Mutations in a nanobody designed against a bacterial DUF5615 domain-containing protein

The target is a DUF5615 domain-containing protein from bacteria.

Target sequence: MKFLLDQNLPVRLIDAITAFDHEVEHVRLMGLATAGDREIWALAASRGAVVVSKDKDFLLLAQLSASGQPLVHLNLGNCSNDELYAIVRRDWTSVVARLTDGAAIVEVRP

Starting nanobody (VHH), numbered sequentially along the chain: QWQLVESGGGLVQAGGSLRLSCTASGFSVSDYVMGWYRQTAGNEREWVALILDSGTIYYADSVKGRFTISRDNAKNTVYLQMNSLKPEDTAVYYCTALVWDDEEFVGYRYWGQGTPVTVSS

This is the structural model for those sequences.
């Protein structure tokens, strides 16, 4: 499974997700740090990637999407990067299982 | 079991009107995001209109001012009123629902079988 991390997530989150043997890209490493949400969504669609973001504005894009690529919404509130990495290590197996079952949106909470 | 059943498609002359219906069973149309998509042969489905559970409505630019989405909660039905139809509107029209599972925090998208619309010049 391929994931695309938006510009607001730490680049080191790649390491936490790649531990589950998935492909992970980050928009900042692709030279797209200033890309808007619609551009990021379109890029994910073209690459068959699941968008990963804290930004609730992606919820609307997932609701409008015809392409069928899913969203992982990290609804975590204020948290440190270390807390974020721990939550991802805790939940990512379940996230992948729900996406594999055909979920259009998977929400992760503290 | 959850179902979406579309009806109301057919053949119409350019400039004419059609009203599509989508009746849901197994869930209430007022509880979830409902919408209409369309697909021409060899192409991906494209978004047409969306009505959120809040009642907020969105339209694709290509149909704004001509199409109206609405819902009738008593009949558990979502409508697409299509006016000033053009040959470019020829497609199979699909009803869709984005159904949220509050226990698992996941959303699933469901599709109807489709209803074909042909607009002749």
């Amino acid at each position: 499974m391929k994931f695309l991390l938006d510009q607001n997530l730490p680049v080191r989150l790649i390491d936490a997700i790649t531990a589950f043997d998935h492909e992970v890209e980050h928009v900042r490493l692709m030279g797209l740090a200033t890309a808007g949400d619609r551009e990021i969504w379109a890029l994910a669609a073209s690459r068959g990637a699941v968008v990963v973001s804290k930004d609730k504005d992606f919820l609307l894009l997932a609701q409008l999407s015809a392409s069928g690529q899913p969203l992982v919404h990290l609804n975590l509130g204020n948290c440190s990067n270390d807390e974020l990495y721990a939550i991802v290590r805790r939940d990512w197996t379940s996230v992948v299982a729900r996406l594999t079952d055909g979920a259009a949106i998977v929400e992760v909470r503290p | 079991q959850w179902q979406l059943v579309e009806s109301g498609g057919g053949l119409v002359q350019a400039g004419g009107s059609l009203r599509l219906s989508c009746t849901a069973s197994g869930f209430s149309v007022s509880d979830y995001v409902m919408g209409w998509y369309r697909q021409t042969a060899g192409n991906e489905r494209e978004w047409v209109a969306l009505i959120l559970d809040s009642g907020t409505i969105y339209y694709a630019d290509s149909v704004k001012g001509r199409f109206t989405i609405s819902r009738d909660n008593a009949k558990n039905t979502v409508y697409l009123q299509m006016n000033s139809l053009k040959p470019e509107d020829t497609a199979v029209y699909y009803c869709t629902a984005l159904v949220w599972d509050d226990e698992e925090f996941v959303g699933y998208r469901y599709w109807g079988q489709g209803t074909p619309v042909t607009v002749s010049s």

All structures and mutational effects described here are computed rather than measured, and come from assessing the interface of each predicted complex.

1. The first variant carries V106P in the nanobody's CDR3 and ranks far worse than the starting design, which remains the template. In the template, binder V106 rests against target R98 and V106, between two residues that form backbone hydrogen bonds with a target strand. The proline variant cannot be placed on the target with confidence. Proline restricts the backbone and lacks an amide hydrogen, so it probably disrupts the extended shape needed for this pairing.

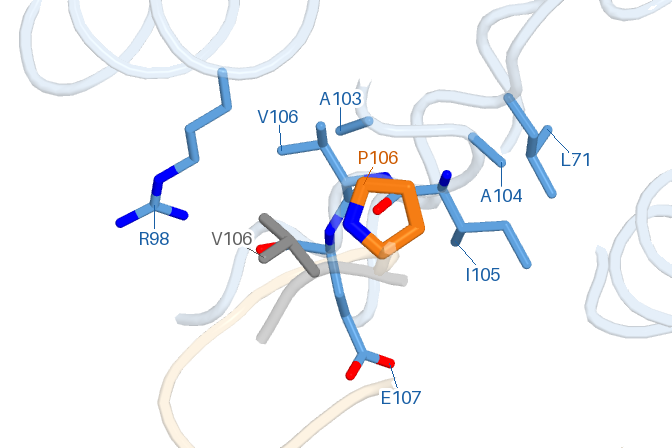
V106P, overlaid on the template's pose near target R98 and A103 to E107, with the old side chain in gray, the new one in orange and target residues in blue. Here and below, any dashes link polar atoms that lie close in one sampled model; the text goes by what most predictions agree on, which may be fewer bonds.

2. The CDR3 mutations G107V and Y108T together give a much lower predicted affinity, and neither is kept. In the template, binder G107 pairs with the backbone of target A104 and I105, while binder Y108 lies against target D101, G102 and A103. The variant has no reliable pose. Valine may crowd the paired backbones, or threonine may be too short to replace the aromatic ring, but the two effects cannot be separated.

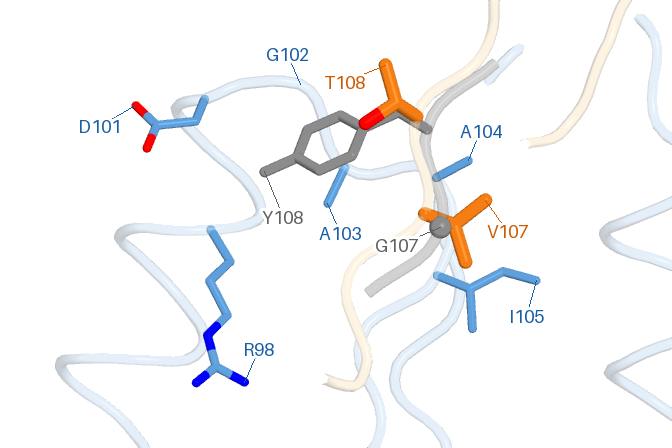
G107V and Y108T, overlaid on the template's pose, with target R98 and D101 to I105.

3. With V106A in CDR3, the design ranks better, and this variant becomes the template. Alanine still touches target R98 and V106. Binder E104 now lies against target R98 as well as forming a salt bridge with it, while framework Y37 loses its packing against target S65. The smaller side chain may let this stretch of CDR3 settle more comfortably beside R98.

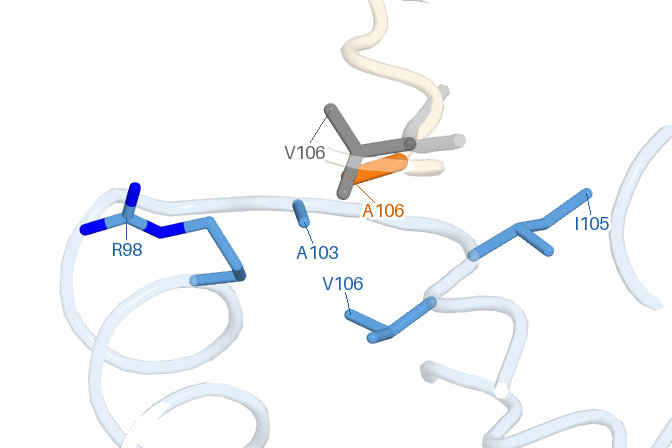
V106A beside target R98, A103, I105 and V106.

4. L98I, near the base of CDR3, leaves predicted affinity about the same and is not adopted. The leucine only grazes target Q63, A104 and I105, whereas isoleucine sits against Q63. Binder V33 also meets Q63, and binder R109 gains a hydrogen bond to the backbone of target S65. These added contacts bring no clear benefit, for reasons the contacts alone do not reveal.

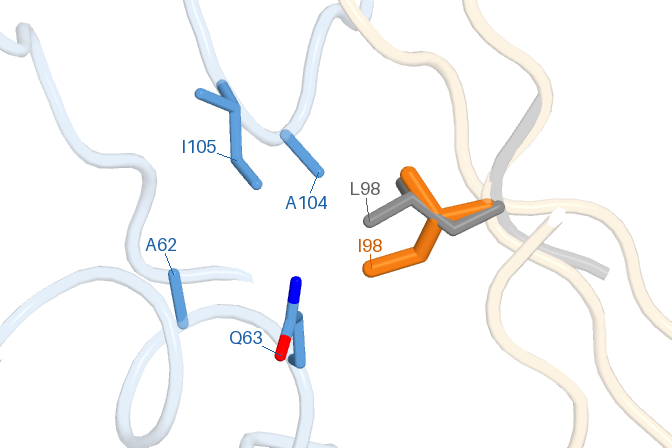
L98I with target A62, Q63, A104 and I105.

5. A106Y in CDR3 makes a far poorer predicted binder, so the template keeps its alanine. That alanine fits against target R98 and V106, but with tyrosine the prediction finds no dependable arrangement of the complex. A likely reason is that the ring has too little room beside the paired strands.

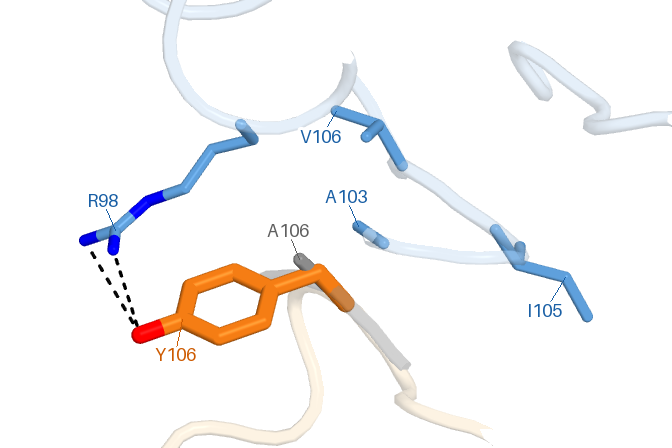
A106Y shown with target R98, A103, I105 and V106.

6. The CDR3 variant F105S ranks about level with the template, which stays in place. Serine keeps both the backbone hydrogen bond and the packing with target E107, but gives up the contact that phenylalanine makes with target R109. The ring thus appears dispensable, suggesting that this position contributes largely through its main chain.

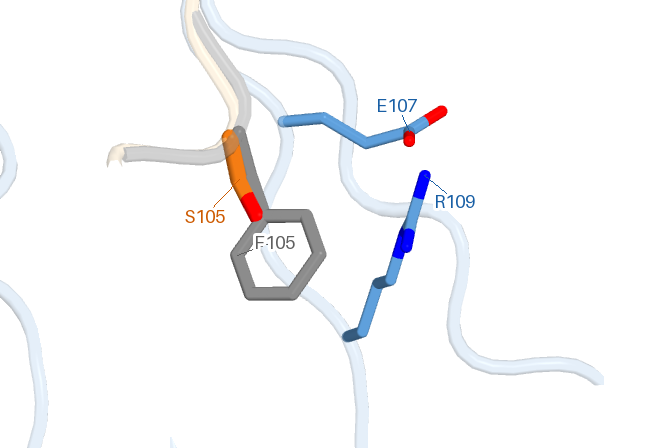
F105S next to target E107 and R109.

7. Predicted affinity is much lower when F105Y and R109Q are combined in CDR3, and both are discarded. Tyrosine preserves the contacts of phenylalanine with target E107 and R109. Binder R109, however, donates hydrogen bonds to the backbone of target A62 and Q63, and the glutamine that replaces it makes no consistent contact. Binder V33 gains a contact with target Q63. The lost hydrogen bonds are the most visible cost, although this variant alone cannot assign the effect to either mutation.

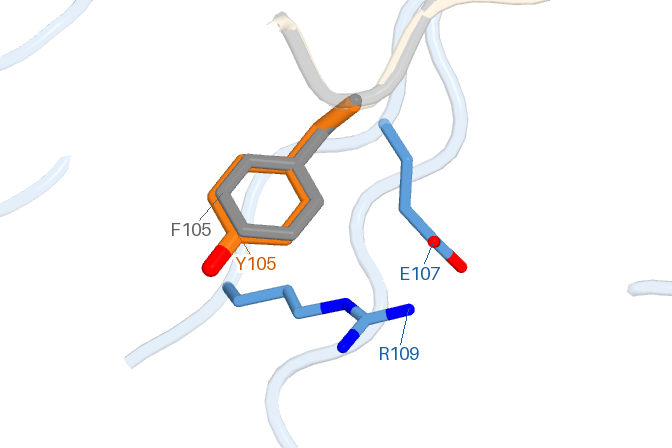
F105Y with target E107 and R109.

8. On its own, R109Q ranks worse and is not carried forward. The glutamine, at the end of CDR3, merely brushes target A104 and loses the hydrogen bonds to target A62 and Q63. Arginine's length and positive charge plausibly suit the backbone carbonyls near the end of this target helix. The drop is smaller than in variant 7, which suggests that F105Y adds a penalty in that combination, though its unchanged contacts do not explain one.

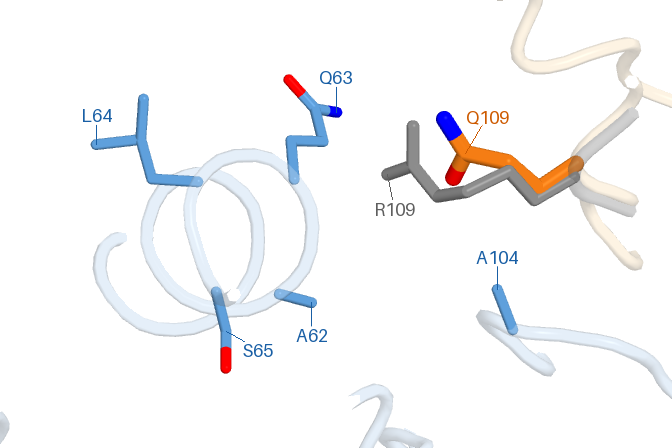
Binder R109Q near target A62 to S65 and A104.

9. The CDR3 mutation W100I gives a far poorer predicted binder, leaving the template unchanged. Tryptophan lies across target I105 and E107 on the strand, while isoleucine has no lasting contact with the target. Binder A106 also loses touch with target V106. The broad indole ring probably both covers the strand and supports the neighboring part of the loop.

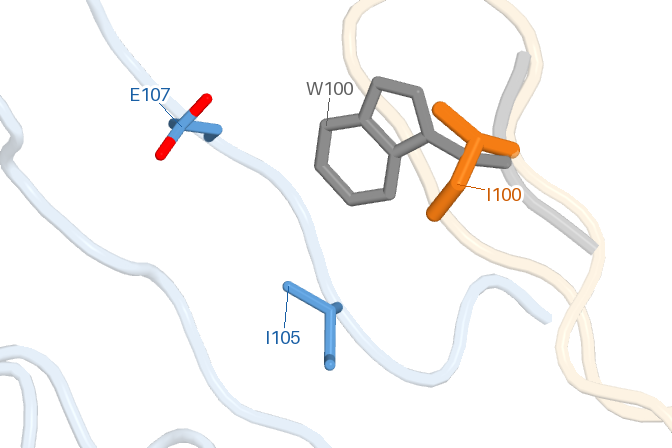
W100I beside target I105 and E107.

10. With W100N at the same position, predicted affinity is lower, and tryptophan is retained. Asparagine likewise fails to hold target I105 and E107, and the contact between binder A106 and target V106 again disappears. Neither a smaller hydrophobic residue nor a smaller polar one replaces tryptophan, pointing to a need for its size and shape. The contacts do not show why asparagine costs less than isoleucine.

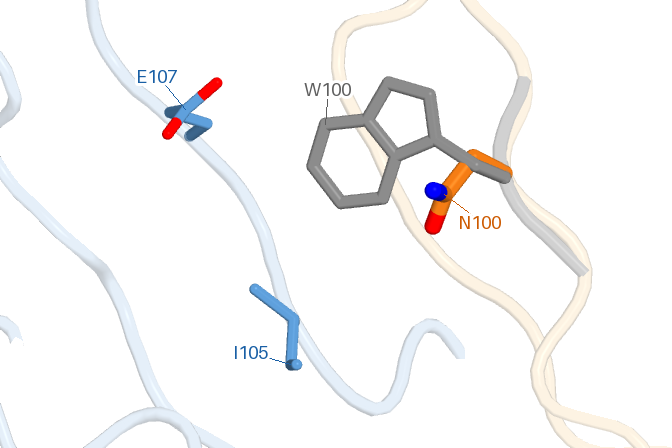
W100N beside target I105 and E107.

11. A variant pairing Y58M in CDR2 with Y108T in CDR3 ranks far worse and is set aside. In the template, binder Y58 touches L60 on the target helix and binder Y108 covers target D101 to A103. With both rings gone, the modelled pose is unreliable. Y108T also appears in variant 2, which casts suspicion on it, but a contribution from Y58M cannot be excluded.

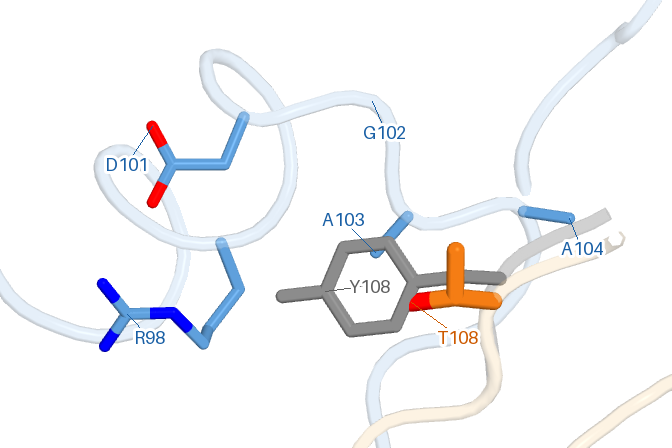
Y108T with target R98 and D101 to A104.

12. A106M in CDR3 lowers predicted affinity sharply, and the template stands. Alanine sits against target R98 and V106, whereas the methionine variant yields no trustworthy complex. Methionine is flexible and unbranched yet fares like tyrosine, so the difficulty at this site is probably side-chain bulk in general.

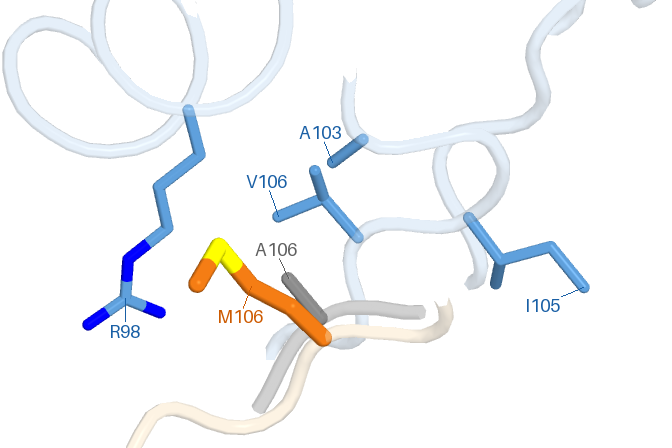
A106M near target R98, A103, I105 and V106.

13. Predicted affinity is essentially unchanged by E104T in CDR3, which is not retained. Threonine still rests against target R98 but cannot form glutamate's salt bridge, and binder A106 loses its contact with target V106. The salt bridge seems to offer little net gain, as is common when charged groups must shed water to pair.

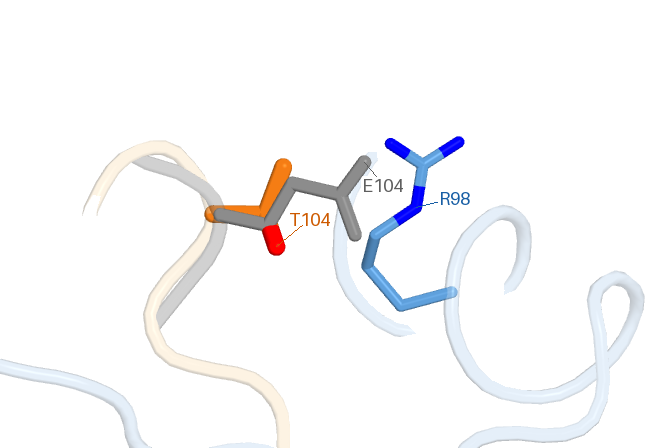
E104T next to target R98.

14. Together, the CDR3 mutations E104M and Y108Q produce a much poorer predicted binder, and neither enters the template. They remove the charge that pairs with target R98 and the ring that covers target D101 to A103, and no convincing pose emerges. Since position 104 tolerates the loss of its charge in variant 13, Y108Q is the likelier cause, although it is not tested alone.

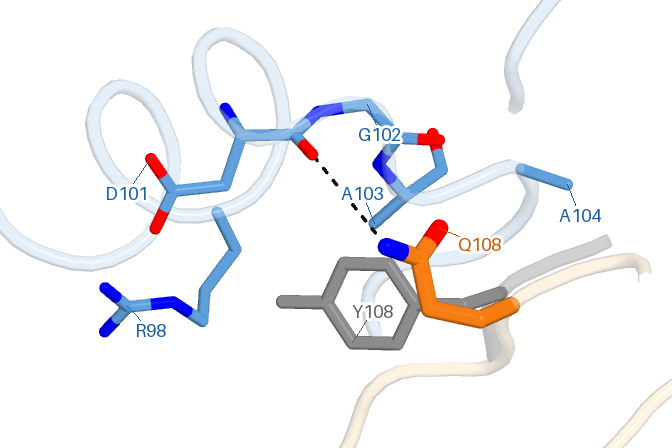
Y108Q with target R98 and D101 to A104.

15. The variant carrying D102E and F105R in CDR3 ranks better and becomes the new template. Binder D102 has no stable contact, but the longer glutamate reaches target R109 to form a salt bridge. Binder R105 keeps the backbone hydrogen bond with target E107 and lies against target E107 and R109, though this brings like charges close together. Binder V33 also gains a contact with target Q63. The new salt bridge may outweigh the repulsion, but the improvement can be credited only to the pair.

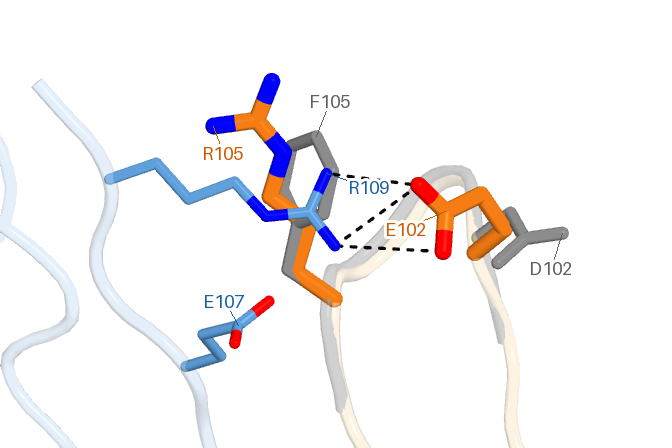
D102E and F105R with target E107 and R109.

16. Predicted affinity is higher with L52Q in CDR2, and the mutation joins the template. Leucine makes no persistent contact here, whereas glutamine forms a hydrogen bond with Q63 on the target helix. Binder V33, L50 and L98 already lie against Q63, so the amide probably helps by giving a polar partner to a residue with largely nonpolar neighbors.

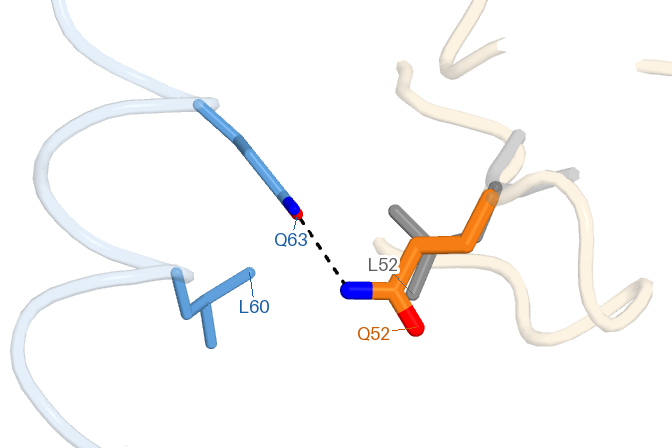
L52Q near target L60 and Q63.

17. E104L in CDR3 ranks about the same as the template, which keeps glutamate. Leucine maintains the packing against target R98 without the salt bridge. This agrees with E104T and suggests that contact with the long arginine side chain is sufficient here, with or without an opposite charge.

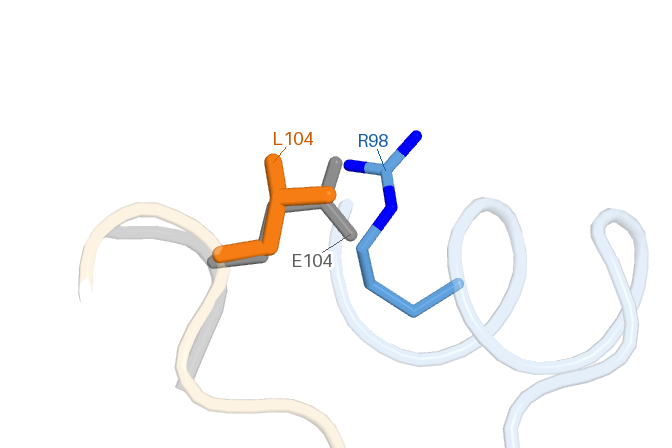
E104L next to target R98.

18. The CDR3 mutation L98I, now made in the updated template, again has no appreciable effect on predicted affinity and is left out. Leucine and isoleucine both lie against target Q63, and no contacts change elsewhere. The two isomers appear interchangeable at this site.

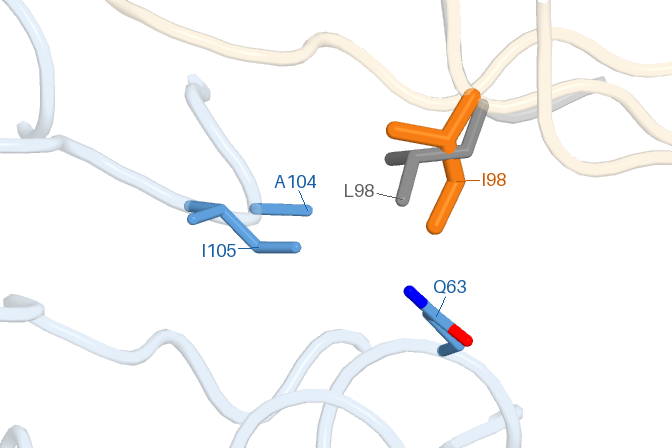
L98I with target Q63, A104 and I105.

19. A106V, which restores the starting residue in CDR3, ranks worse, so alanine stays. Valine touches target R98 and V106 just as alanine does. Binder R105 gains a salt bridge with target E107, but binder E104 loses its packing against target R98, reversing the change seen in variant 3. Even a modest increase in bulk seems to disturb the fit of the loop.

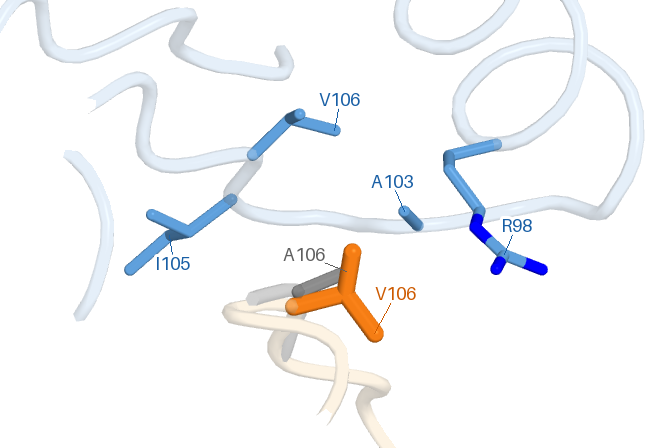
A106V beside target R98, A103, I105 and V106.

The best design is variant 16, which carries L52Q, D102E, F105R and V106A. It ranks far better than the starting nanobody, and its interface is predicted with confidence.

Final sequence: QWQLVESGGGLVQAGGSLRLSCTASGFSVSDYVMGWYRQTAGNEREWVALIQDSGTIYYADSVKGRFTISRDNAKNTVYLQMNSLKPEDTAVYYCTALVWDEEERAGYRYWGQGTPVTVSS

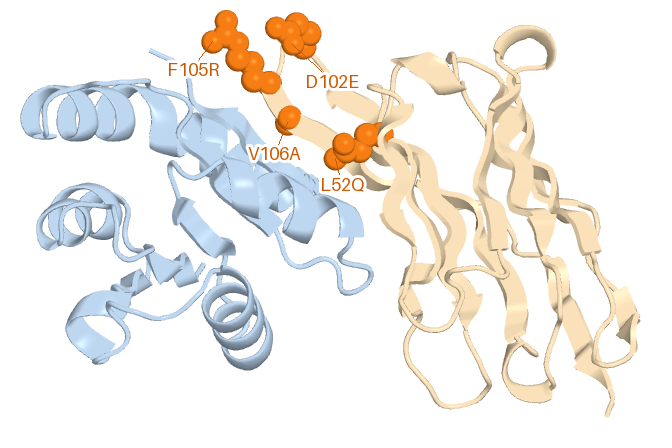
The whole final complex, with the target in pale blue, the binder in pale orange and side chains that differ from the start as orange spheres.

The predictions favor a binder that engages two parts of this target. The first is the strand from target A104 to E107, which pairs with the CDR3 backbone at binder positions 105 and 107. Between them, position 106 does best with alanine: valine ranks worse, and proline, methionine and tyrosine far worse. Position 100 favors the large ring of tryptophan over isoleucine or asparagine. Binder G107 and the aromatic Y108 are best preserved, although the evidence for each comes only from double mutations. Glutamate at 102, within reach of target R109, is favored in combination with arginine at 105.

The second part is the helix and adjoining loop from target L60 to A66. Binder V33, Y37, W47, L50, Y58 and L98 cover it with aliphatic and aromatic side chains. Here the predictions favor glutamine at 52 to hydrogen-bond with target Q63, and arginine rather than glutamine at 109 to reach the helix backbone. There is more freedom at binder position 98, which accepts isoleucine, and back along the strand, where 104 accepts threonine or leucine and 105 accepts serine in an earlier template. The changes to avoid are bulk or proline at 106, smaller residues in place of W100 and probably Y108, and loss of the hydrogen bonds made by binder R109.